Biochemist: The target is a DUF192 domain-containing protein from Candidatus Pacearchaeota archaeon: MVIFKFRHKSAEFSLNVFECKTILQKASGLMFRRKSGSLLFHFKKYTREPIHSFFCVPFLAIWFCDEKIVDFRYVKPWQLSVRSRKKFNKLLEIPNTDEKFAFFLDKFRKI

The starting antibody Fv, numbered sequentially along each chain, is: VH: EVQLLESGGGLVQPGGSLRLSCAASGFTFSEYAMAWVRQAPGKGLEWVSLLSDDGGITYYADSVKGRFTISRDNSKNTLFLQMNRLRVEDTAVYFCVRLNTELEGTLDLWGRGTLVTVSS VL: DIQMTQSPSTLSASVGDRVTMTCRASQTILKNLAWYQQKPGKAPKLLIYQASNLQSGIPSRFSGSGSGTEFTLTISSLQPDDVATYYCQQNYGSMTFGLGTKVEIK

Co-folded model of the target and the binder:
């Protein structure tokens, strides 16, 4: 686990994450996990590949292009295809089993 | 009208094979994850398998893993279950079901079922 | 693995009675619970999703409640058409059915 720091609306945030270097849509790291911390996925190329939430608890998805947040979503379980509006090379998944989930969900609400 | 219609059930000896089909109509089949749920005579409901809309996500119950294969042909609005090395314990009514993501991942459409009997 | 325990296994009541059946999860599932009705010789039918949301076309005498580990299905006034077996199902990170509650008329 490492501390991941990022900015949103001039505020800095930090979160303990497990780093994942590769991710395929079929190999969601939250699948079948009822007790998980947050996951940070790294992609070698900019992509718009969708994610899914089959067999997942609810989570907050935050997509990054380099250091900049380009999209975020509350993802309900059992969704087939969830996409960022823009290309990204990092994805942060904060599951509802992470103790910081409620805090980040409040900060990343759609207005 | 929205419906699912299973076929391919019947009597088979242990060790035999059957292929179940499920014809979907009245909805855009290619947009939905589909599953098979079975019910042994006088018993409760048991998950068998699940397949996502594009086939990228599969699930098998431990009791059928390695013996059953779920598949779909979206051009023909059809779901399949290939059942190999059948056992007496596989005797059940097999239901084709639709998973609805708008209803929080519940099974909102069920076929009438097809009976599979495995007996010597 | 989340186990779902339904009680009672069989429930006998008179037409017009308020009936209540329960479903207990072995660990919290929040509100990720559905209820299904299966009449004899028929396929199951979705009644309630997310513990308390009534599916379209289901009579208003059916209601669901609960969260966490304890859930209840209530029929406010039992009708002959409600003779069935009722299954709960969790869909929190996986899927598991309960064993069912069979409802009969006295």
């Amino acid at each position: 686990m490492v501390i991941f720091k990022f900015r949103h609306k001039s505020a800095e945030f930090s979160l303990n994450v497990f780093e994942c270097k590769t991710i395929l849509q079929k190999a969601s790291g939250l699948m079948f996990r009822r007790k998980s911390g947050s996951l940070l996925f790294h992609f070698k190329k900019y992509t718009r590949e969708p994610i899914h939430s089959f067999f997942c608890v609810p989570f907050l998805a935050i997509w990054f292009c380099d250091e900049k947040i380009v999209d975020f979503r509350y993802v309900k379980p059992w969704q087939l295809s969830v996409r960022s509006r823009k290309k990204f090379n990092k994805l942060l998944e904060i599951p509802n089993t992470d103790e910081k989930f409620a805090f980040f969900l409040d900060k990343f609400r759609k207005i | 009208e929205v419906q699912l219609l299973e076929s391919g059930g019947g009597l088979v000896q242990p060790g035999g094979s059957l292929r179940l089909s499920c014809a979907a109509s009245g909805f855009t089949f290619s947009e939905y994850a589909m599953a098979w749920v079975r019910q042994a005579p006088g018993k409760g409901l048991e998950w068998v398998s699940l397949l996502s809309d594009d086939g990228g996500i599969t699930y098998y119950a431990d009791s059928v893993k390695g013996r059953f294969t779920i598949s779909r042909d979206n051009s023909k609005n059809t779901l399949f279950l290939q059942m190999n090395r059948l056992r007496v314990e596989d005797t059940a009514v097999y239901f084709c079901v639709r998973l609805n993501t708008e209803l929080e991942g519940t099974l909102d459409l069920w076929g009438r079922g097809t009976l599979v009997t495995v007996s010597s | 693995d989340i186990q779902m325990t339904q009680s009672p296994s069989t429930l006998s009541a008179s037409v017009g009675d308020r009936v209540t059946m329960t479903c207990r999860a072995s660990q919290t599932i929040l509100k990720n619970l559905a209820w299904y009705q299966q009449k004899p010789g028929k396929a199951p039918k979705l009644l309630i999703y997310q513990a308390s949301n009534l599916q379209s076309g289901i009579p208003s005498r059916f209601s669901g409640s609960g969260s966490g580990t304890e859930f209840t299905l209530t029929i406010s006034s039992l009708q002959p058409d409600d003779v069935a077996t009722y299954y709960c199902q969790q869909n929190y990170g996986s899927m598991t059915f309960g064993l069912g509650t069979k409802v009969e008329i006295k």

All structures and binding effects discussed here are computed predictions, not laboratory measurements.

What happens with heavy-chain S52T plus light-chain G93A and S94G?

Structural biologist: Heavy-chain Ser52 grazes target Leu80. Light-chain Gly93 brushes target Phe32, Arg34, Phe55 and Cys56, while neighbouring Ser94 hydrogen-bonds to that arginine. The mutant scores below the starting design, which remains the parent. Its placement is uncertain, though losing the serine hydroxyl may contribute.

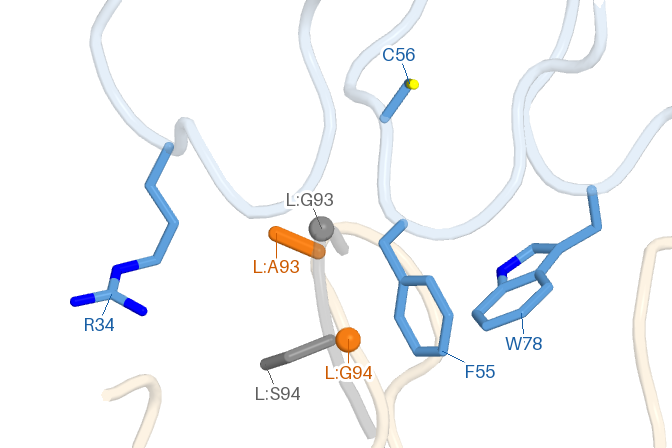
Light-chain S94G and G93A near target Arg34 and Phe55, with old side chains gray, new ones orange and target residues blue. The close-ups each come from a single predicted structure, whose polar contacts are dashed; the discussion ignores those that don't recur across predictions.

Biochemist: What about heavy-chain S52L and T101S?

Structural biologist: Ser52 only skims target Leu80, and Thr101 rests against target Trp78. This is a predicted gain, and both swaps carry forward. Leu52 reaches target His52, Phe54 and Leu80, although heavy-chain Ile57 loses the first two. Ser101 hydrogen-bonds to the target's Trp78 backbone and makes a backbone hydrogen bond with Gln79. Either fuller hydrophobic packing or the new bonds could be responsible.

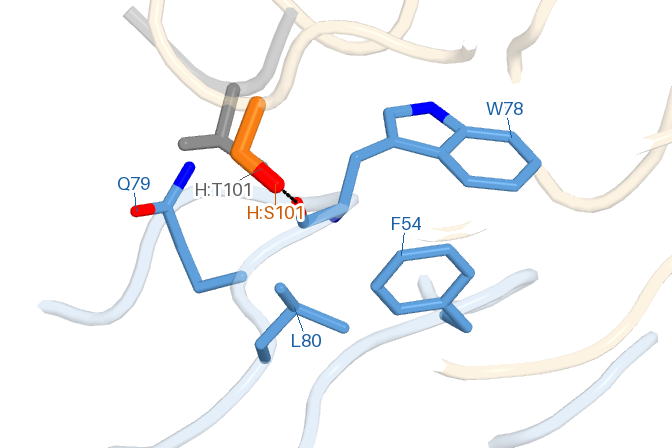
Heavy-chain T101S beside target Trp78, Gln79 and Leu80.

Biochemist: And heavy-chain G105R with light-chain G93H?

Structural biologist: Gly105 lightly touches target Trp78, and Gly93 still brushes the target patch around Phe32. The mutant is far inferior to the parent by the score. No reliable binding arrangement emerges; perhaps one or both sites cannot accommodate a large polar group.

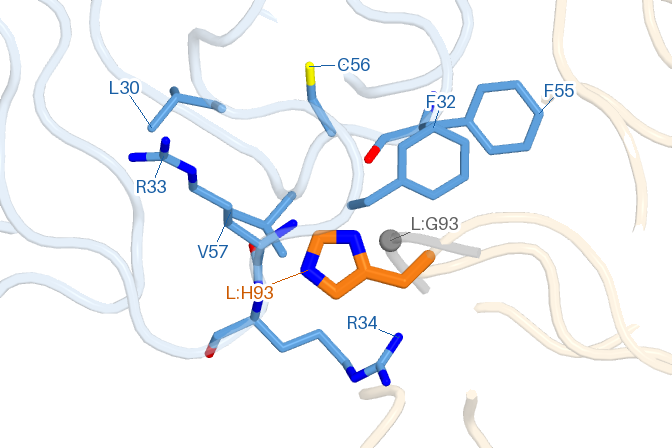
Light-chain G93H, overlaid on the parent's pose, near target Phe32, Arg34 and Phe55.

Biochemist: How do heavy-chain A33M, L50M and G105E fare?

Structural biologist: Ala33 and Leu50 both meet target Phe54, Leu50 also meets target Phe55, and Gly105 skirts target Trp78. The predicted loss is large. The model cannot place this mutant with confidence. Longer side chains might crowd those rings, but no single swap can be blamed.

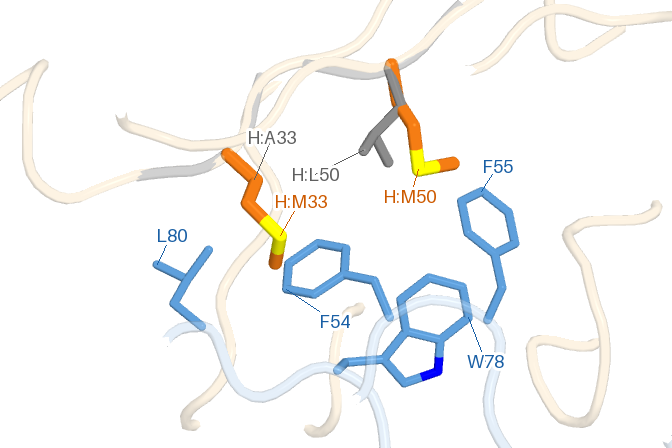
Heavy-chain A33M and L50M, overlaid on the parent's pose, near target Phe54 and Phe55.

Biochemist: What does light-chain G93V do alone?

Structural biologist: Gly93, in CDR-L3, has only glancing contact with target Phe32, Arg34, Phe55 and Cys56. The mutant is expected to be a stronger binder and becomes the parent. Valine nestles against target Phe32, Arg33 and Arg34, although light-chain Tyr92 loses its hydrogen bond to target Asn96. A compact, branched hydrocarbon probably suits the ring and the arginines' nonpolar stems. Alanine and histidine came with other swaps, so their own effects are unknown.

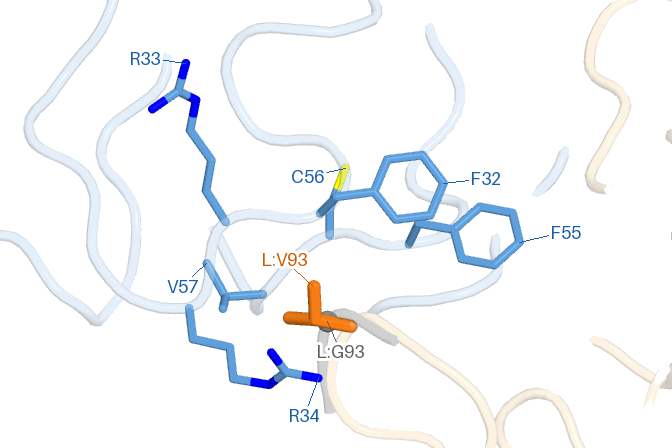
Light-chain G93V beside target Phe32, Arg33 and Arg34.

Biochemist: What of heavy-chain L99F with light-chain Y92K?

Structural biologist: Leu99 lies against target Phe54 and Trp78, and Tyr92 against target Arg34 and Val57. The pair scores far below the parent. Phe99 keeps both partners, but Lys92 merely grazes target Arg34 and Phe55. Contacts shift elsewhere: light-chain Gln27 gains a hydrogen bond to target Arg34, while heavy-chain Leu50 and Tyr59 lose target Phe54 and Phe55, respectively. A positive charge near arginine may be costly, as may extra bulk at heavy-chain 99.

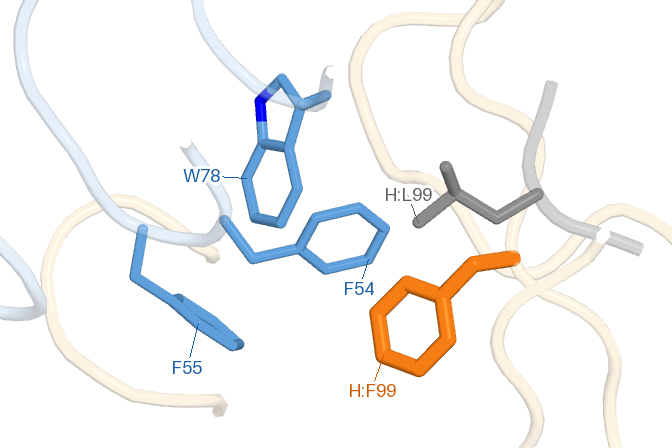
Heavy-chain L99F with target Phe54, Phe55 and Trp78.

Biochemist: And heavy-chain Y32D and E104M with light-chain N91M?

Structural biologist: Tyr32 brushes target Leu80, and Glu104 forms a salt bridge with target Lys76. Asn91 sits against target Trp78 and shares a backbone hydrogen bond with it. By the model, this mutant is much less likely to bind. Its geometry is unresolved, but methionine can replace neither glutamate's charge nor asparagine's polar amide, which may matter.

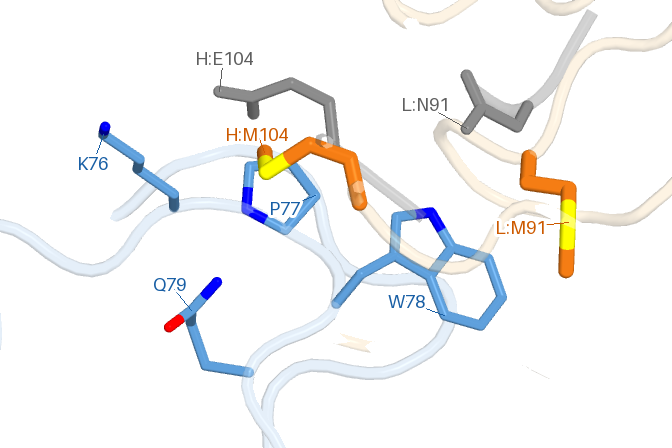
Heavy-chain E104M and light-chain N91M near target Lys76 and Trp78.

Biochemist: How about light-chain V93E?

Structural biologist: Val93 contacts target Phe32, Arg33 and Arg34. The swap brings a large predicted loss, with no dependable pose. Nearby arginines might seem to invite an acid, but this site apparently prefers nonpolar packing.

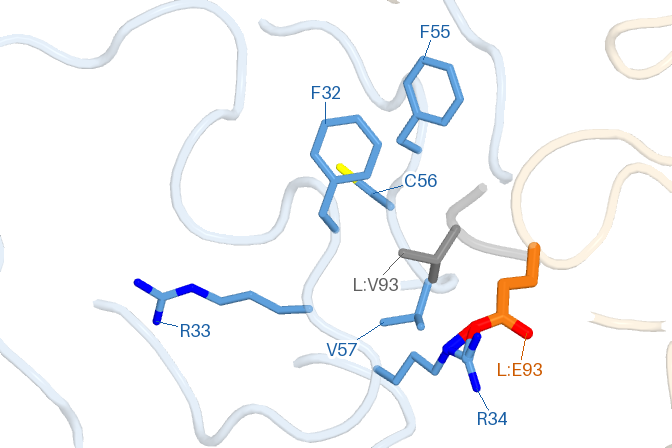
Light-chain V93E beside target Phe32, Arg33 and Arg34.

Biochemist: What comes of heavy-chain D53Y with light-chain N91F?

Structural biologist: Asp53 leans on target Leu80, while Asn91 holds target Trp78. A much weaker binder is expected. The complex is too uncertain to show new contacts, though either ring could be too bulky for its site.

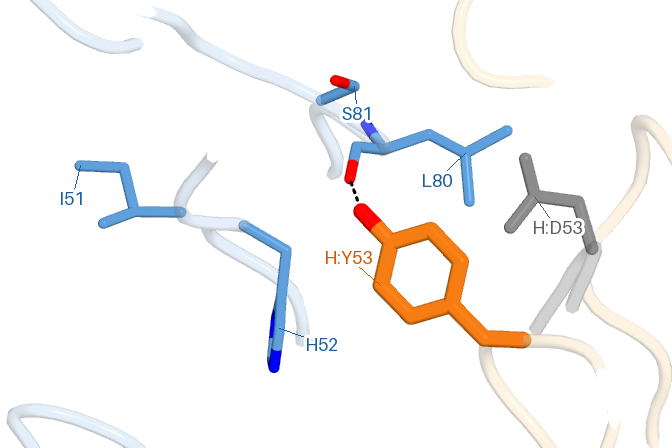
Heavy-chain D53Y near target His52 and Leu80.

Biochemist: And heavy-chain D53W with E104Q?

Structural biologist: Asp53 touches target Leu80, and Glu104 pairs with target Lys76. This scores far below the parent and finds no convincing placement. Glutamine keeps glutamate's shape without its charge, so the salt bridge may matter, but tryptophan's bulk could equally explain the result.

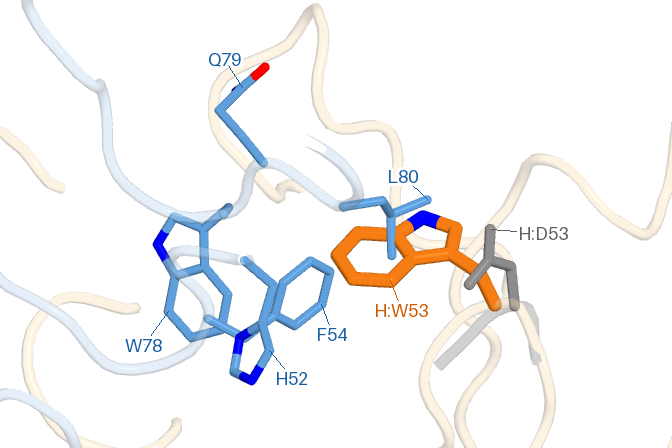
Heavy-chain D53W, overlaid on the parent's pose, near target His52, Phe54 and Leu80.

Biochemist: What about heavy-chain Y59F and T106A with light-chain S94T?

Structural biologist: Tyr59 meets target Met31, Phe32 and Phe55, Thr106 has no consistent target contact, and Ser94 hydrogen-bonds to target Arg34. The mutant is superior by the score, so all three swaps enter the parent. Phe59 adds target Phe54, Thr94 keeps the hydrogen bond, and Ala106 still has no steady partner. Shedding tyrosine's hydroxyl plausibly suits this oily patch, though its contribution is not isolated.

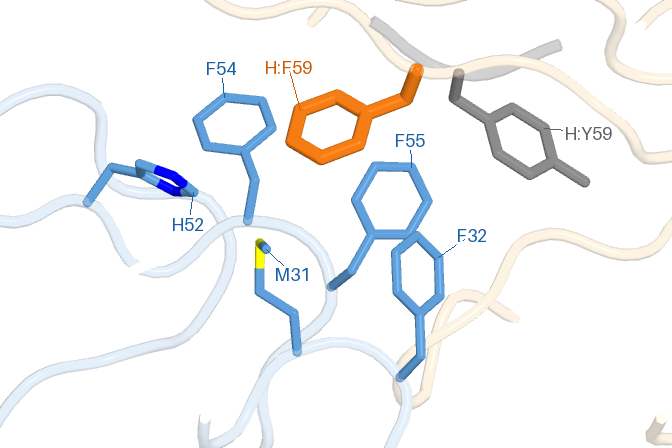
Heavy-chain Y59F among target Met31, Phe32, Phe54 and Phe55.

Biochemist: How does light-chain Y92W compare?

Structural biologist: Tyr92 contacts target Arg34 and Val57, with a backbone hydrogen bond to the arginine. The mutant scores about level with the parent, which stays. Tryptophan preserves those interactions and reaches target Pro58 without evident benefit, suggesting either aromatic serves.

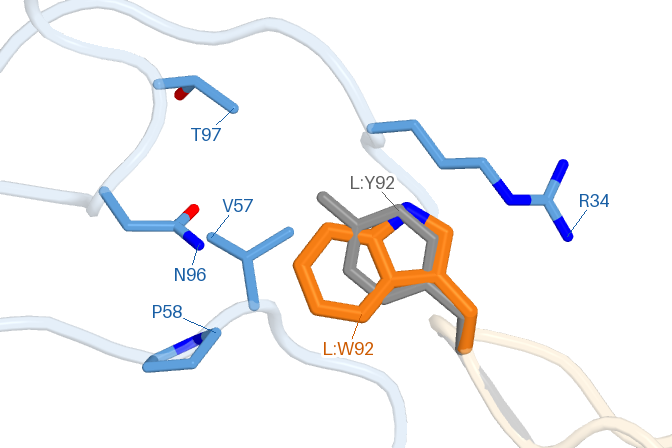
Light-chain Y92W beside target Arg34, Val57 and Pro58.

Biochemist: And light-chain Q27K with N91D?

Structural biologist: Gln27 grazes target Arg34, and Asn91 engages target Trp78. The model makes this mutant far less likely to bind and offers no trustworthy pose. Lysine may repel the arginine, or aspartate may bury a charge against the tryptophan.

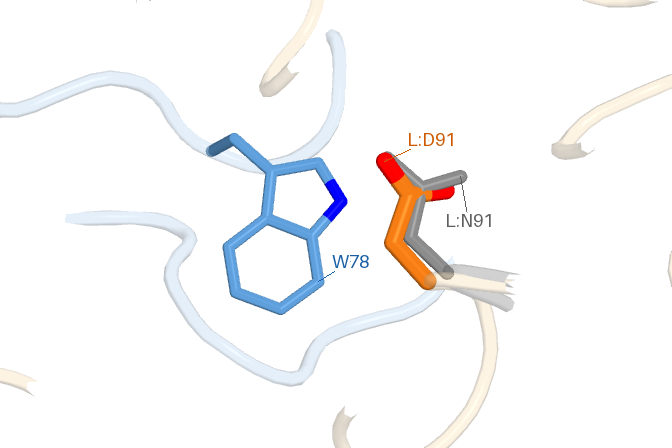
Light-chain N91D, overlaid on the parent's pose, beside target Trp78.

Biochemist: What does heavy-chain F59L do?

Structural biologist: Phe59, in CDR-H2, spans target Met31, Phe32, Phe54 and Phe55. The result is a predicted loss. Leucine retains only Phe32 and Phe55, and heavy-chain Trp47 and light-chain Met95 lose target Phe55. Light-chain Val93 picks up that ring and heavy-chain Asp54 gains a salt bridge to target Lys26, but these apparently cannot replace the broad aromatic face.

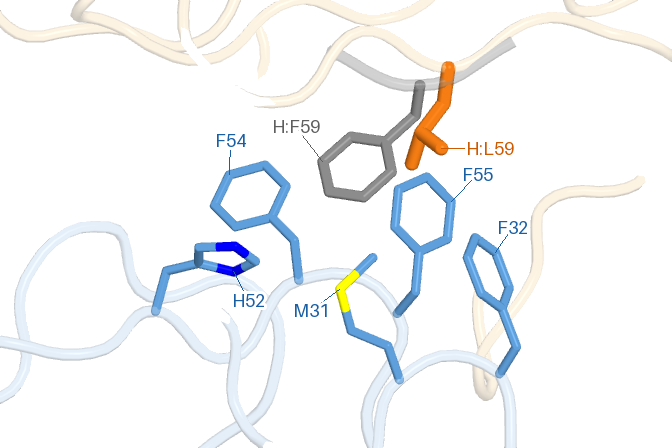
Heavy-chain F59L among target Met31, Phe32, Phe54 and Phe55.

Biochemist: What about light-chain Q27D?

Structural biologist: Gln27 has only marginal contact with target Arg34. The score is essentially unchanged, and the parent stays. Aspartate finds no steady partner, and heavy-chain Phe59 loses target Phe54. The acid probably lies too far out to pair with the arginine.

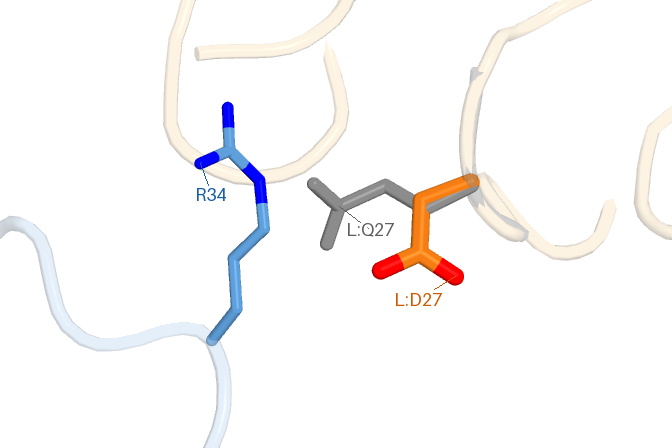
Light-chain Q27D with target Arg34.

Biochemist: Which design is best overall?

Structural biologist: The one carrying heavy-chain S52L, Y59F, T101S and T106A with light-chain G93V and S94T. It scores far above the start, and its interface is confidently predicted: VH: EVQLLESGGGLVQPGGSLRLSCAASGFTFSEYAMAWVRQAPGKGLEWVSLLLDDGGITFYADSVKGRFTISRDNSKNTLFLQMNRLRVEDTAVYFCVRLNSELEGALDLWGRGTLVTVSS VL: DIQMTQSPSTLSASVGDRVTMTCRASQTILKNLAWYQQKPGKAPKLLIYQASNLQSGIPSRFSGSGSGTEFTLTISSLQPDDVATYYCQQNYVTMTFGLGTKVEIK

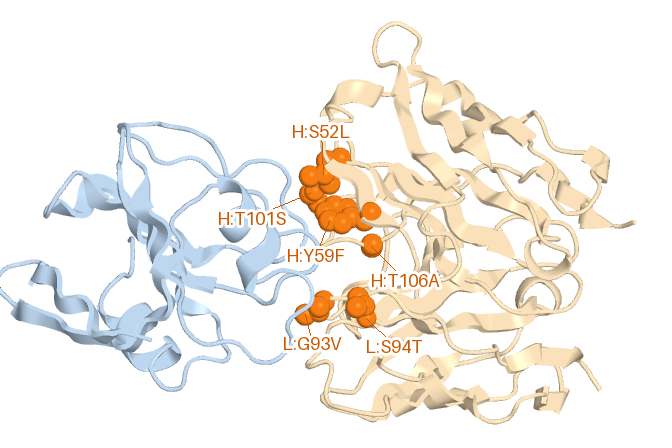
The final complex, with the target pale blue, the binder pale orange and side chains that differ from the start as orange spheres.

Biochemist: What does this target want from a binder?

Structural biologist: The predictions favor fitted hydrophobic cover over its loop residues Phe32, Phe54, Phe55 and Trp78. Heavy-chain Ala33, Trp47, Leu50, Leu52, Phe59 and Leu99 provide it, with light-chain Val93 and Met95. Single swaps give the clearest lessons: valine over glycine or glutamate at light-chain 93, phenylalanine over leucine at heavy-chain 59, and either tyrosine or tryptophan at light-chain 92.

Around that core, they favor polar partners: heavy-chain Glu104 for target Lys76, heavy-chain Ser101 and light-chain Asn91 for the target's Trp78 loop, and light-chain Asp1 and a hydroxyl at light-chain 94 for target Arg34.

Avoid glutamate at light-chain 93. More tentatively, since these swaps came in combinations, avoid replacing light-chain Asn91, putting lysine at light-chain 92, neutralizing heavy-chain Glu104, or adding bulk at heavy-chain 33, 53 and 105.